# Designing a minibinder against GADD45 gamma

The surface this binder covers is built mostly from helices, with aromatic and aliphatic side chains lying among charged and polar ones. It belongs to growth arrest and DNA damage-inducible GADD45 gamma from Malacalcyonacea, and the sequence shown may be just one domain of that protein. The binder has 66 residues and lays two helices against it. All structures and binding outcomes here are computed rather than measured.

Target sequence: MKRIEEDGGFVLRYGKRTVRKAFADVISSAKKRSELVCGVYEAAQVLRRGGAENVQFCILVKSDDPANQVFCRLIEAYCCENRIKVIKVDSGVTLTLMADETTDEVHHCVLVQKPTELLEEQTRLAQQILACYMKNRETRSVLKIS

Starting binder: MSRRGRPRTREERIERLRDALEKFSSQASKLIREAEAKGDLARAAEVEKLLKLAKGIVLDKIEELQ

Predicted complex (target, then binder):
Amino acid sequence: MKRIEEDGGFVLRYGKRTVRKAFADVISSAKKRSELVCGVYEAAQVLRRGGAENVQFCILVKSDDPANQVFCRLIEAYCCENRIKVIKVDSGVTLTLMADETTDEVHHCVLVQKPTELLEEQTRLAQQILACYMKNRETRSVLKIS
Amino acid sequence: MSRRGRPRTREERIERLRDALEKFSSQASKLIREAEAKGDLARAAEVEKLLKLAKGIVLDKIEELQ
């Protein structure tokens, strides 16, 4: 993995493979700790029950379905007003496999909750890589995970 | 992108949420009517459920900000 050479700098450029790996590592870690909320309806219920403060970031799947597109735009506006970062990904199938291999239902929305325990060093690095990605990318960016 | 973004005011935040909700509701209603016109009642019900859920989330946040 390559960072821009200046140690004190915050201009980080990670390659696509590195960001994808960091994303998978964060999802896998959150899954092990039961800190994922998978599904549009399940996510919305958490957000309504005051769970927005406990959300680290929100994952939305880019979709060609007009209803999902409109829903995603509204959820993005909500997340913005609750200071929840959003990552858009290109594949619900891949996201579902990363998040919950025991379901046949493809997820279009997954919330990653804030960890309640000290994370392993590898996971903390992956979260830092994702945070950098979210800070440096435009809101229209779609992360390729497929 | 400018590094000088000022924080949004409470009123601006509420306005952004209302605008998003209005656009969503208009588009969702159109999709519901289209599905009903095609006889796809399962699709219409699905979109209506999403509309109610999203309205609840956004209206709750608007009320909190007021």

Each candidate is made from the best design so far and compared with it, beginning with the starting binder.

## 1. L50F

Q: What is your best estimate: does L50F strengthen, weaken or preserve binding?

A: It weakens it, by this estimate. L50, in the binder's second helix, rests against target Y41 and F71. Phenylalanine keeps both and also reaches target V40, but a rigid ring may fit between these aromatics less comfortably than leucine. L50 stays.

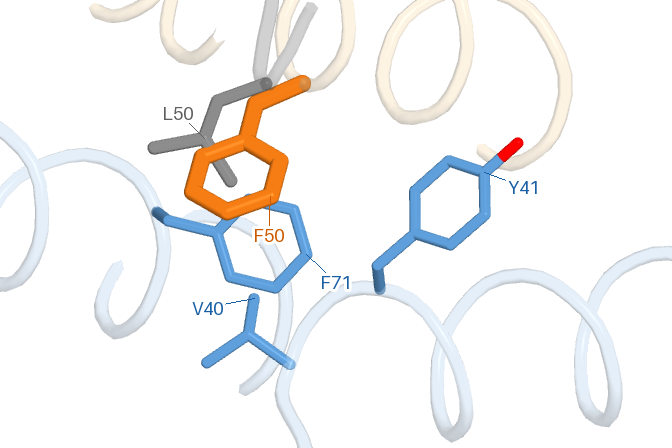
L50F beside target V40, Y41 and F71, with the old side chain gray, the new one orange and target residues blue. Here and below, any dashes link polar atoms that lie close in one sampled model; the text counts only contacts that most of the models share.

## 2. L17V

Q: Verdict on L17V?

A: Strongly detrimental, as predicted. L17, in the first helix, lies against target A77 and E81. Valine reaches only E81, and binder A54 loses touch with target F71. The shorter, branched side chain may unsettle how the helices sit, so leucine is kept.

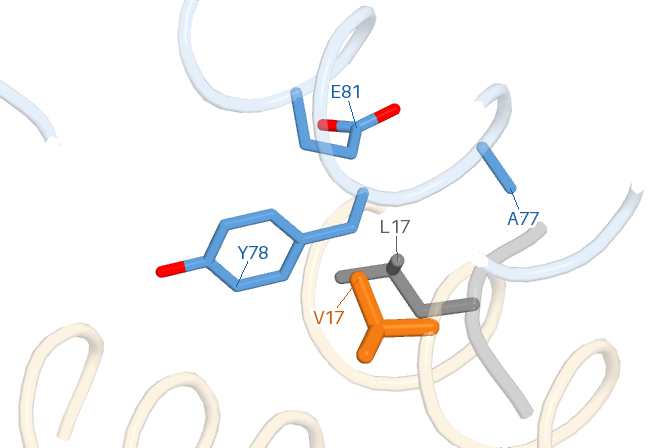
L17V with target A77, Y78 and E81.

## 3. L17A

Q: Is predicted binding lower or higher after L17A?

A: Lower. Alanine holds neither target A77 nor E81, and binder A54 again leaves target F71. Leucine's reach seems useful, so it remains. The contacts do not explain why alanine costs less than valine, though alanine is generally more at home in a helix.

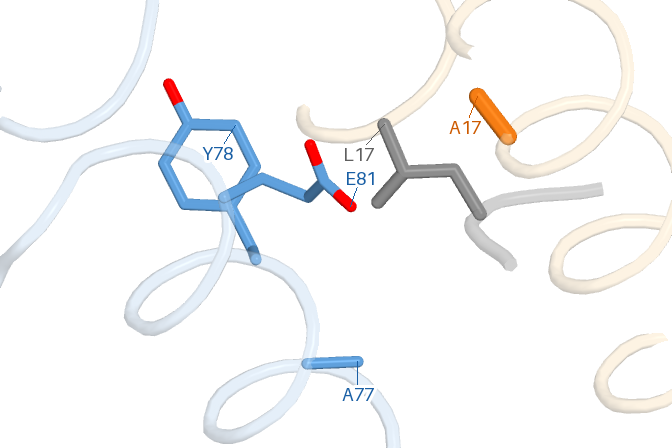
L17A with target A77, Y78 and E81.

## 4. A28M

Q: I'm curious: does A28M leave the target bound more firmly than the best design so far does?

A: Yes, more firmly, in the prediction. A28, in the first helix, has no lasting contact with the target. Methionine extends to target A67 and V70, and binder I57 now meets target L47. A long, flexible, nonpolar chain probably fills unused space over these small hydrophobic residues. A28M is carried forward.

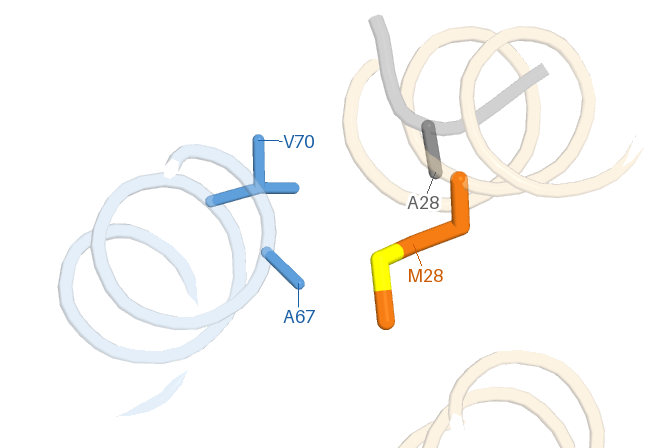
A28M with target A67 and V70.

## 5. R13K

Q: Could R13K give the binder a tighter hold on the target?

A: No, the predicted hold stays similar. R13, in the first helix, leans on target E81, forms a salt bridge with it and hydrogen-bonds to its backbone. Lysine keeps only the packing. Those polar bonds appear dispensable, perhaps because binder R16 also pairs with E81. R13 stays.

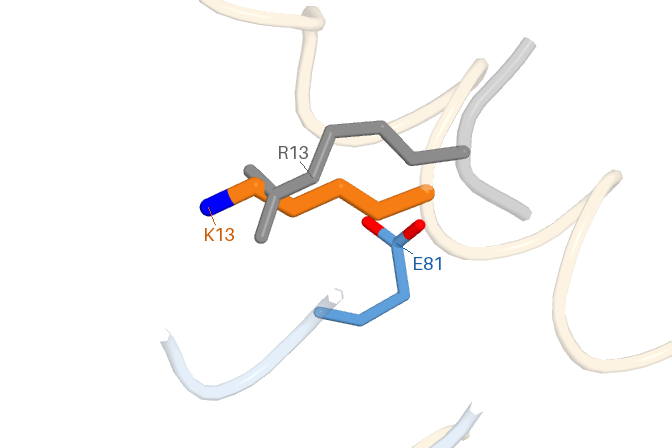
R13K with target E81.

## 6. D60A

Q: Would you estimate that D60A strengthens, weakens or preserves binding?

A: It preserves it, by this estimate. D60, in the second helix, forms a salt bridge with target R48, which alanine only grazes. The pair may add little overall, since charges give up favorable contact with water in order to meet. The change is not adopted.

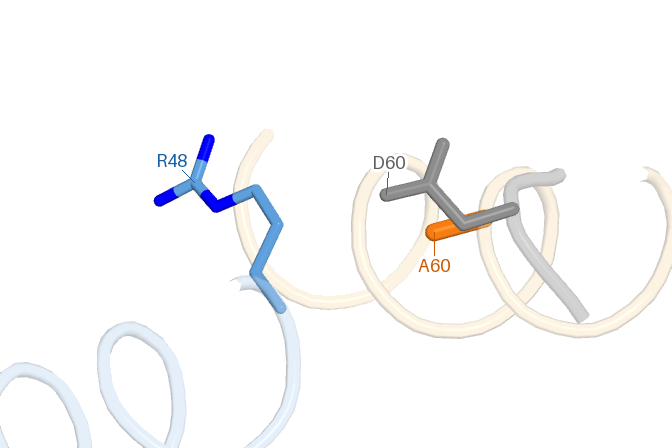
D60A with target R48.

## 7. L31Y

Q: What is the verdict on L31Y?

A: Detrimental, according to the calculation. At this first-helix position, leucine and tyrosine both cover target P66 and A67, and the candidate adds a contact between binder V47 and target A67. The contacts leave the loss unexplained, although a large ring with a hydroxyl may suit this nonpolar spot poorly. L31 remains.

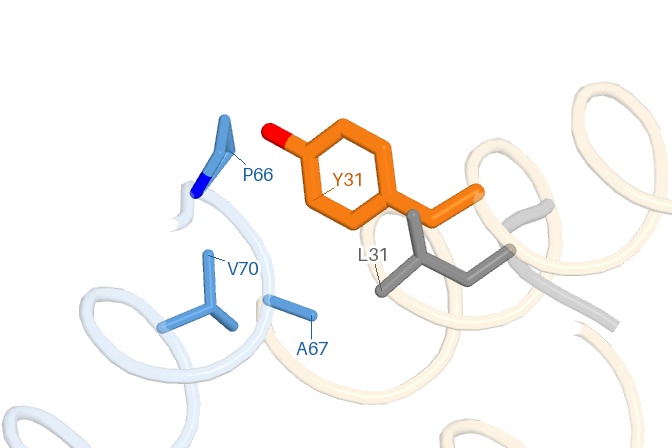
L31Y with target P66, A67 and V70.

## 8. R43V+K61T

Q: Is computed binding lower or higher after R43V+K61T?

A: Much lower. Both positions are in the second helix. R43 forms a salt bridge with target D65, while K61 lies along target Y78, E81 and N82 and hydrogen-bonds to N82. The candidate cannot be placed reliably on the target, so its contacts are unknown. Replacing long, positive side chains with short ones may release both ends of the helix, but neither change can be blamed alone. Both are discarded.

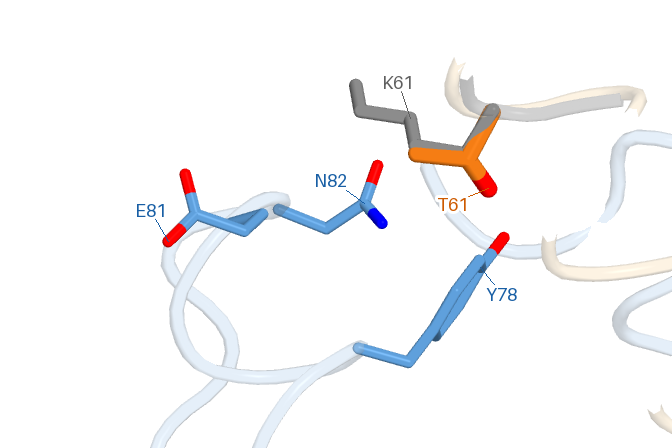
K61T with target Y78, E81 and N82, shown with the candidate laid onto the earlier design's pose.

## 9. R3L+R13K

Q: I would appreciate your insight: does R3L+R13K leave the target bound more firmly?

A: No, about as firmly, in the prediction. Position 3, in the binder's opening loop, has no steady partner on the target as arginine or leucine. K13 again keeps its packing on target E81 without arginine's polar bonds. The result matches R13K alone, suggesting that R3L does little here. Neither is retained.

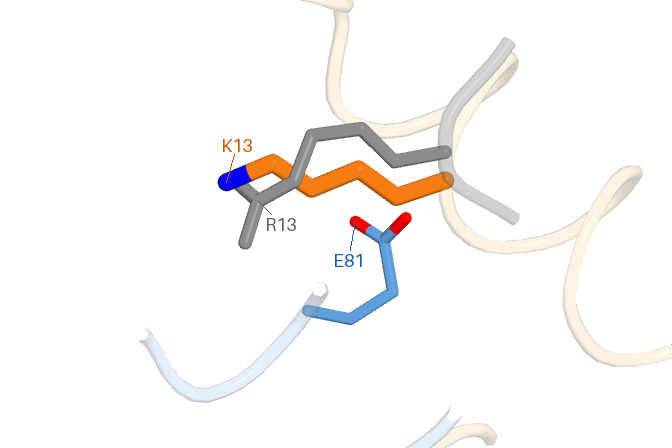
R13K, one of the candidate's two changes, with target E81.

## 10. Q27F

Q: Could Q27F tighten the binder's hold?

A: No, the modelled hold stays similar. Q27, in the first helix, touches target V70, and phenylalanine adds target P66. Elsewhere, binder L17 picks up target A77, while binder R13 loses its hydrogen bond to target E81 and binder R16 its salt bridge. The gains and losses may cancel. Q27 stays.

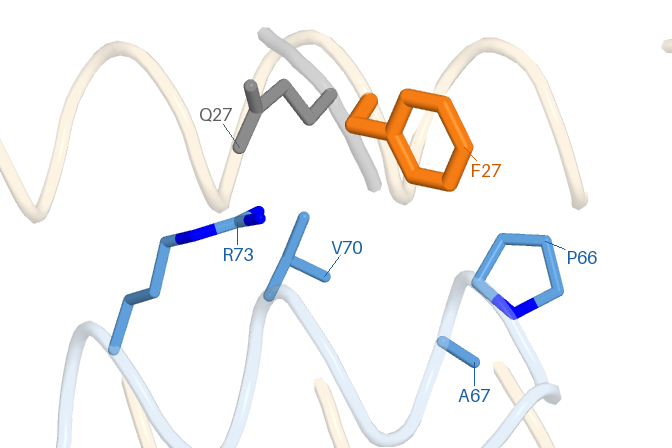
Q27F with target P66, A67, V70 and R73.

## 11. K61I

Q: By your best estimate, does K61I strengthen, weaken or preserve binding?

A: It weakens it greatly, by this estimate. Isoleucine keeps target Y78 but loses target E81 and N82, including the hydrogen bond. Binder R13 also stops packing against target E81, and binder I57 against target L47. Lysine seems to suit this site by laying its carbon chain along the tyrosine and delivering an amine to the polar residues beyond. This could also help explain the result of R43V+K61T. K61 is kept.

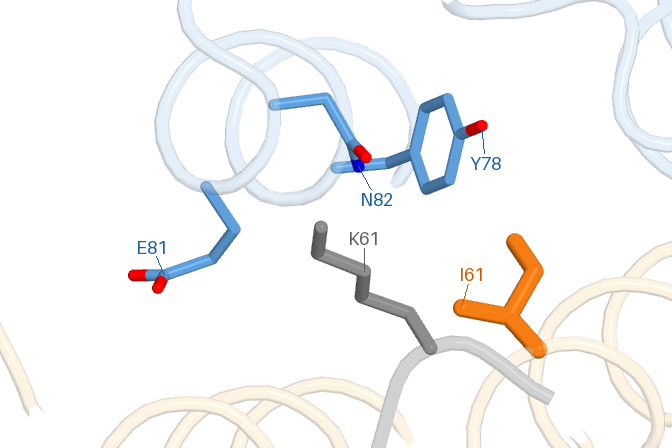
K61I with target Y78, E81 and N82.

## 12. D60E

Q: Verdict on D60E?

A: Neutral, as computed. Glutamate preserves the salt bridge to target R48, and its longer chain also rests against that arginine. With alanine neutral too, negative charge here appears to matter little. D60 stays in the best design so far.

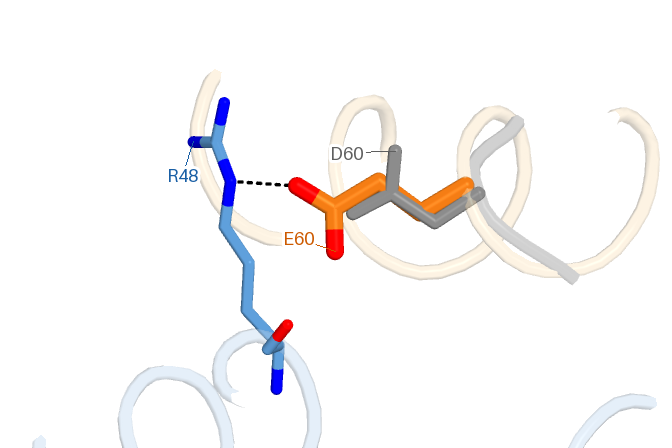
D60E with target R48.

## 13. I57M

Q: Is predicted binding lower or higher with I57M?

A: Higher. I57, in the second helix, sits among target A44, L47, R48 and Y78. Methionine keeps them all and extends to target I75. Its unbranched, flexible chain probably settles further into this largely hydrophobic pocket. I57M joins A28M in the best design so far.

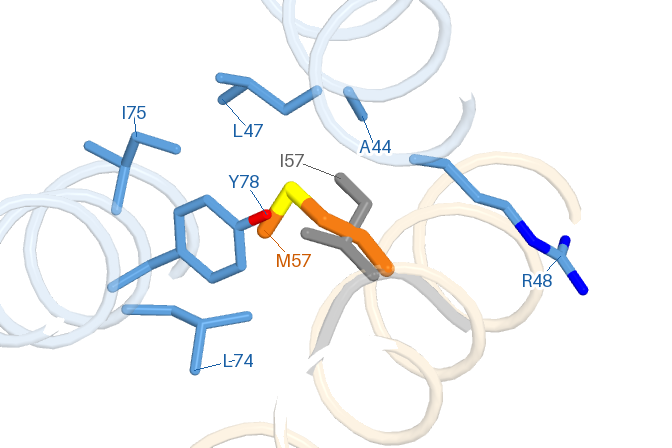
I57M with target A44, L47, R48, L74, I75 and Y78.

## 14. E64R

Q: I'm curious whether E64R leaves the target bound more firmly. Does it?

A: No, just as firmly, by prediction. E64, near the end of the second helix, has no settled target contact. Arginine merely brushes target L47, R48, G50 and Y78. The position seems too peripheral for this charge reversal to count, and E64 remains.

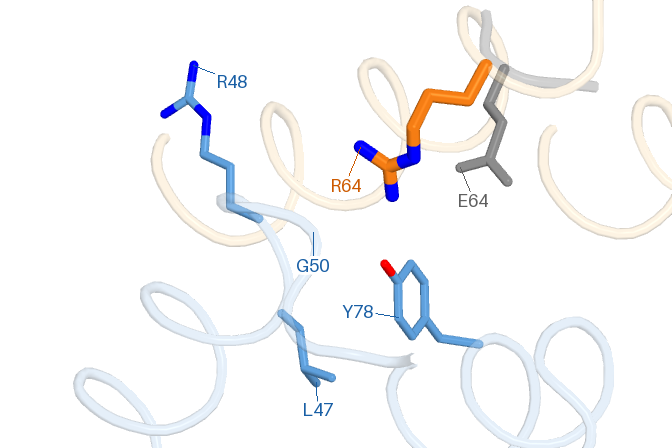
E64R with target L47, R48, G50 and Y78.

## 15. K49R

Q: Could K49R give the binder a tighter hold?

A: No, the expected hold is similar. K49, in the second helix, lies against target Y41, and arginine does the same. Both offer the ring a long chain with a positive tip, which probably makes them interchangeable. K49 is retained.

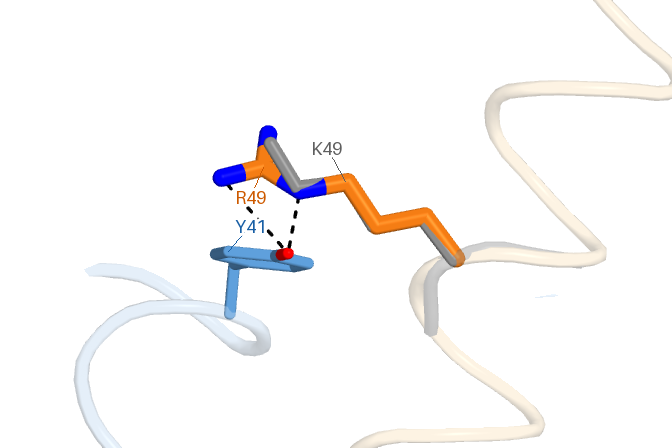
K49R with target Y41.

## 16. R3L+D60F

Q: Could you estimate whether R3L+D60F strengthens, weakens or preserves binding?

A: It strengthens it, by this estimate. Position 3 in the loop still has no steady target contact. F60 trades the salt bridge for packing against target R48 and G50. Binder M57 shifts from target I75 to L74, and binder E64 comes close to the like-charged target E53.

An aromatic ring can lie well against an arginine and over a glycine, and R3L seemed inert alongside R13K. That makes F60 a plausible explanation, but D60F is never tested alone, so the gain belongs to the pair. Both changes are carried forward.

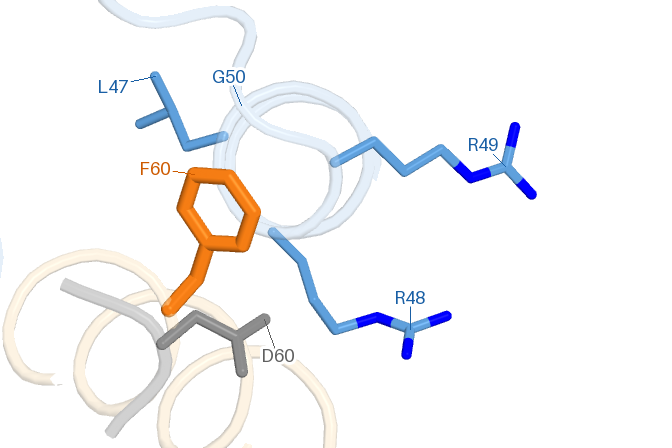
D60F, one of the candidate's two changes, with target L47, R48, R49 and G50.

## 17. L53Y

Q: What is your verdict on L53Y?

A: Detrimental, in the prediction. L53, in the second helix, now spans target Y41, Q45 and R48. Tyrosine keeps Y41 and Q45 but loses R48. Its stiff ring may be unable to follow this surface as closely as leucine does. L53 stays.

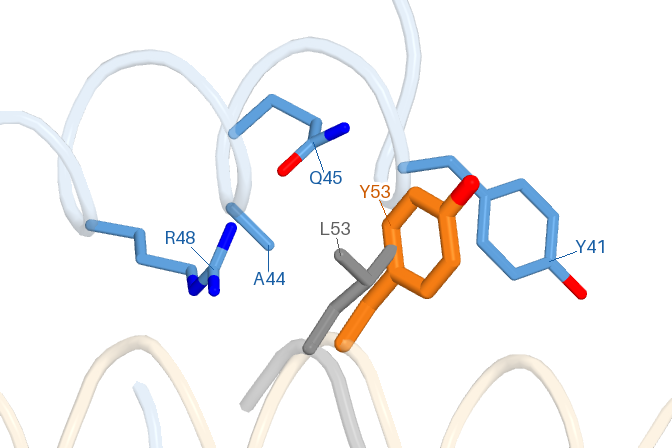
L53Y with target Y41, A44, Q45 and R48.

## 18. F24L

Q: Is modelled binding lower or higher after F24L?

A: Far lower. F24, in the first helix, nestles against target V70, F71 and L74, and leucine loses F71. Other contacts rearrange: binder L53 and M57 gain target A44, and M57 also target I75. Meanwhile, binder R8 loses its salt bridge to target E81, binder E46 its backbone hydrogen bond with target Y41, and binder L50 its contact with target V40. Such scattered effects suggest that the ring helps seat the whole binder. F24 is kept.

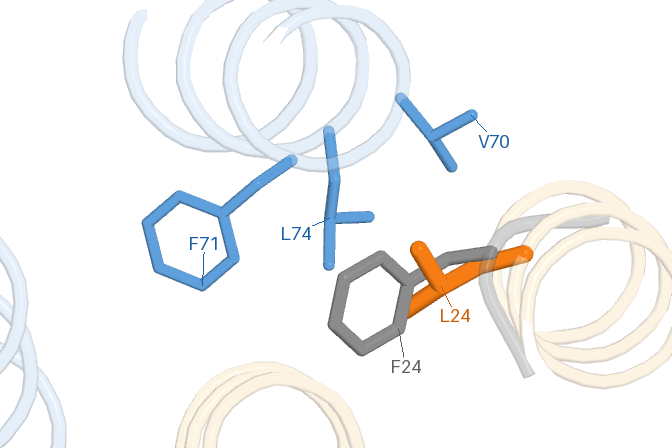
F24L with target V70, F71 and L74.

## The final design

The best design overall is candidate 16, which carries R3L+A28M+I57M+D60F. It is predicted to bind far better than the starting binder, and its modelled interface is confident.

Final binder: MSLRGRPRTREERIERLRDALEKFSSQMSKLIREAEAKGDLARAAEVEKLLKLAKGMVLFKIEELQ

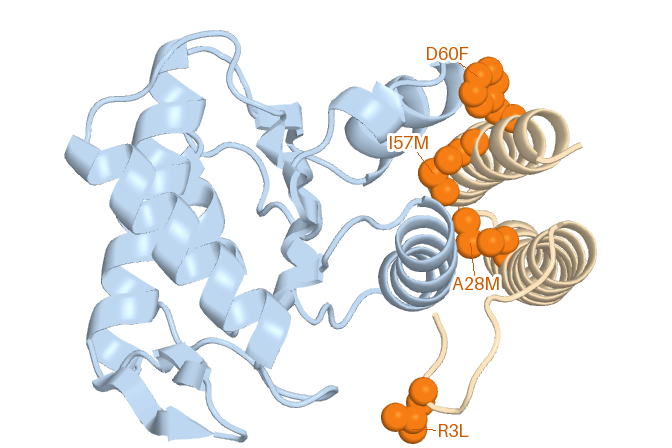
The whole final complex, with the target pale blue, the binder pale orange and side chains that differ from the start as orange spheres.

## What this target wants from a binder

The predictions favor well-fitted hydrophobic packing. Binder position 24 prefers phenylalanine to leucine against target V70, F71 and L74. Methionine suits position 28, over target A67 and V70, and position 57, among target L47, R48, L74 and Y78. Leucine is the best residue tried at 17, 31, 50 and 53.

Among polar residues, the clearest predicted preference is for binder K61, which lies along target Y78 and hydrogen-bonds to target N82. The salt bridges from binder positions 13 and 60 appear optional, and the one from R43 is not tested separately. Phenylalanine at 60, against target R48 and G50, is favored in combination with R3L. Binder positions 27, 49 and 64 tolerate the changes tried without gaining from them.

The predictions argue against shortening binder L17 or F24, replacing K61 with a short, branched side chain, or putting the aromatic rings tried at 31, 50 and 53 in place of leucine. They reward added bulk only where it seems to fit.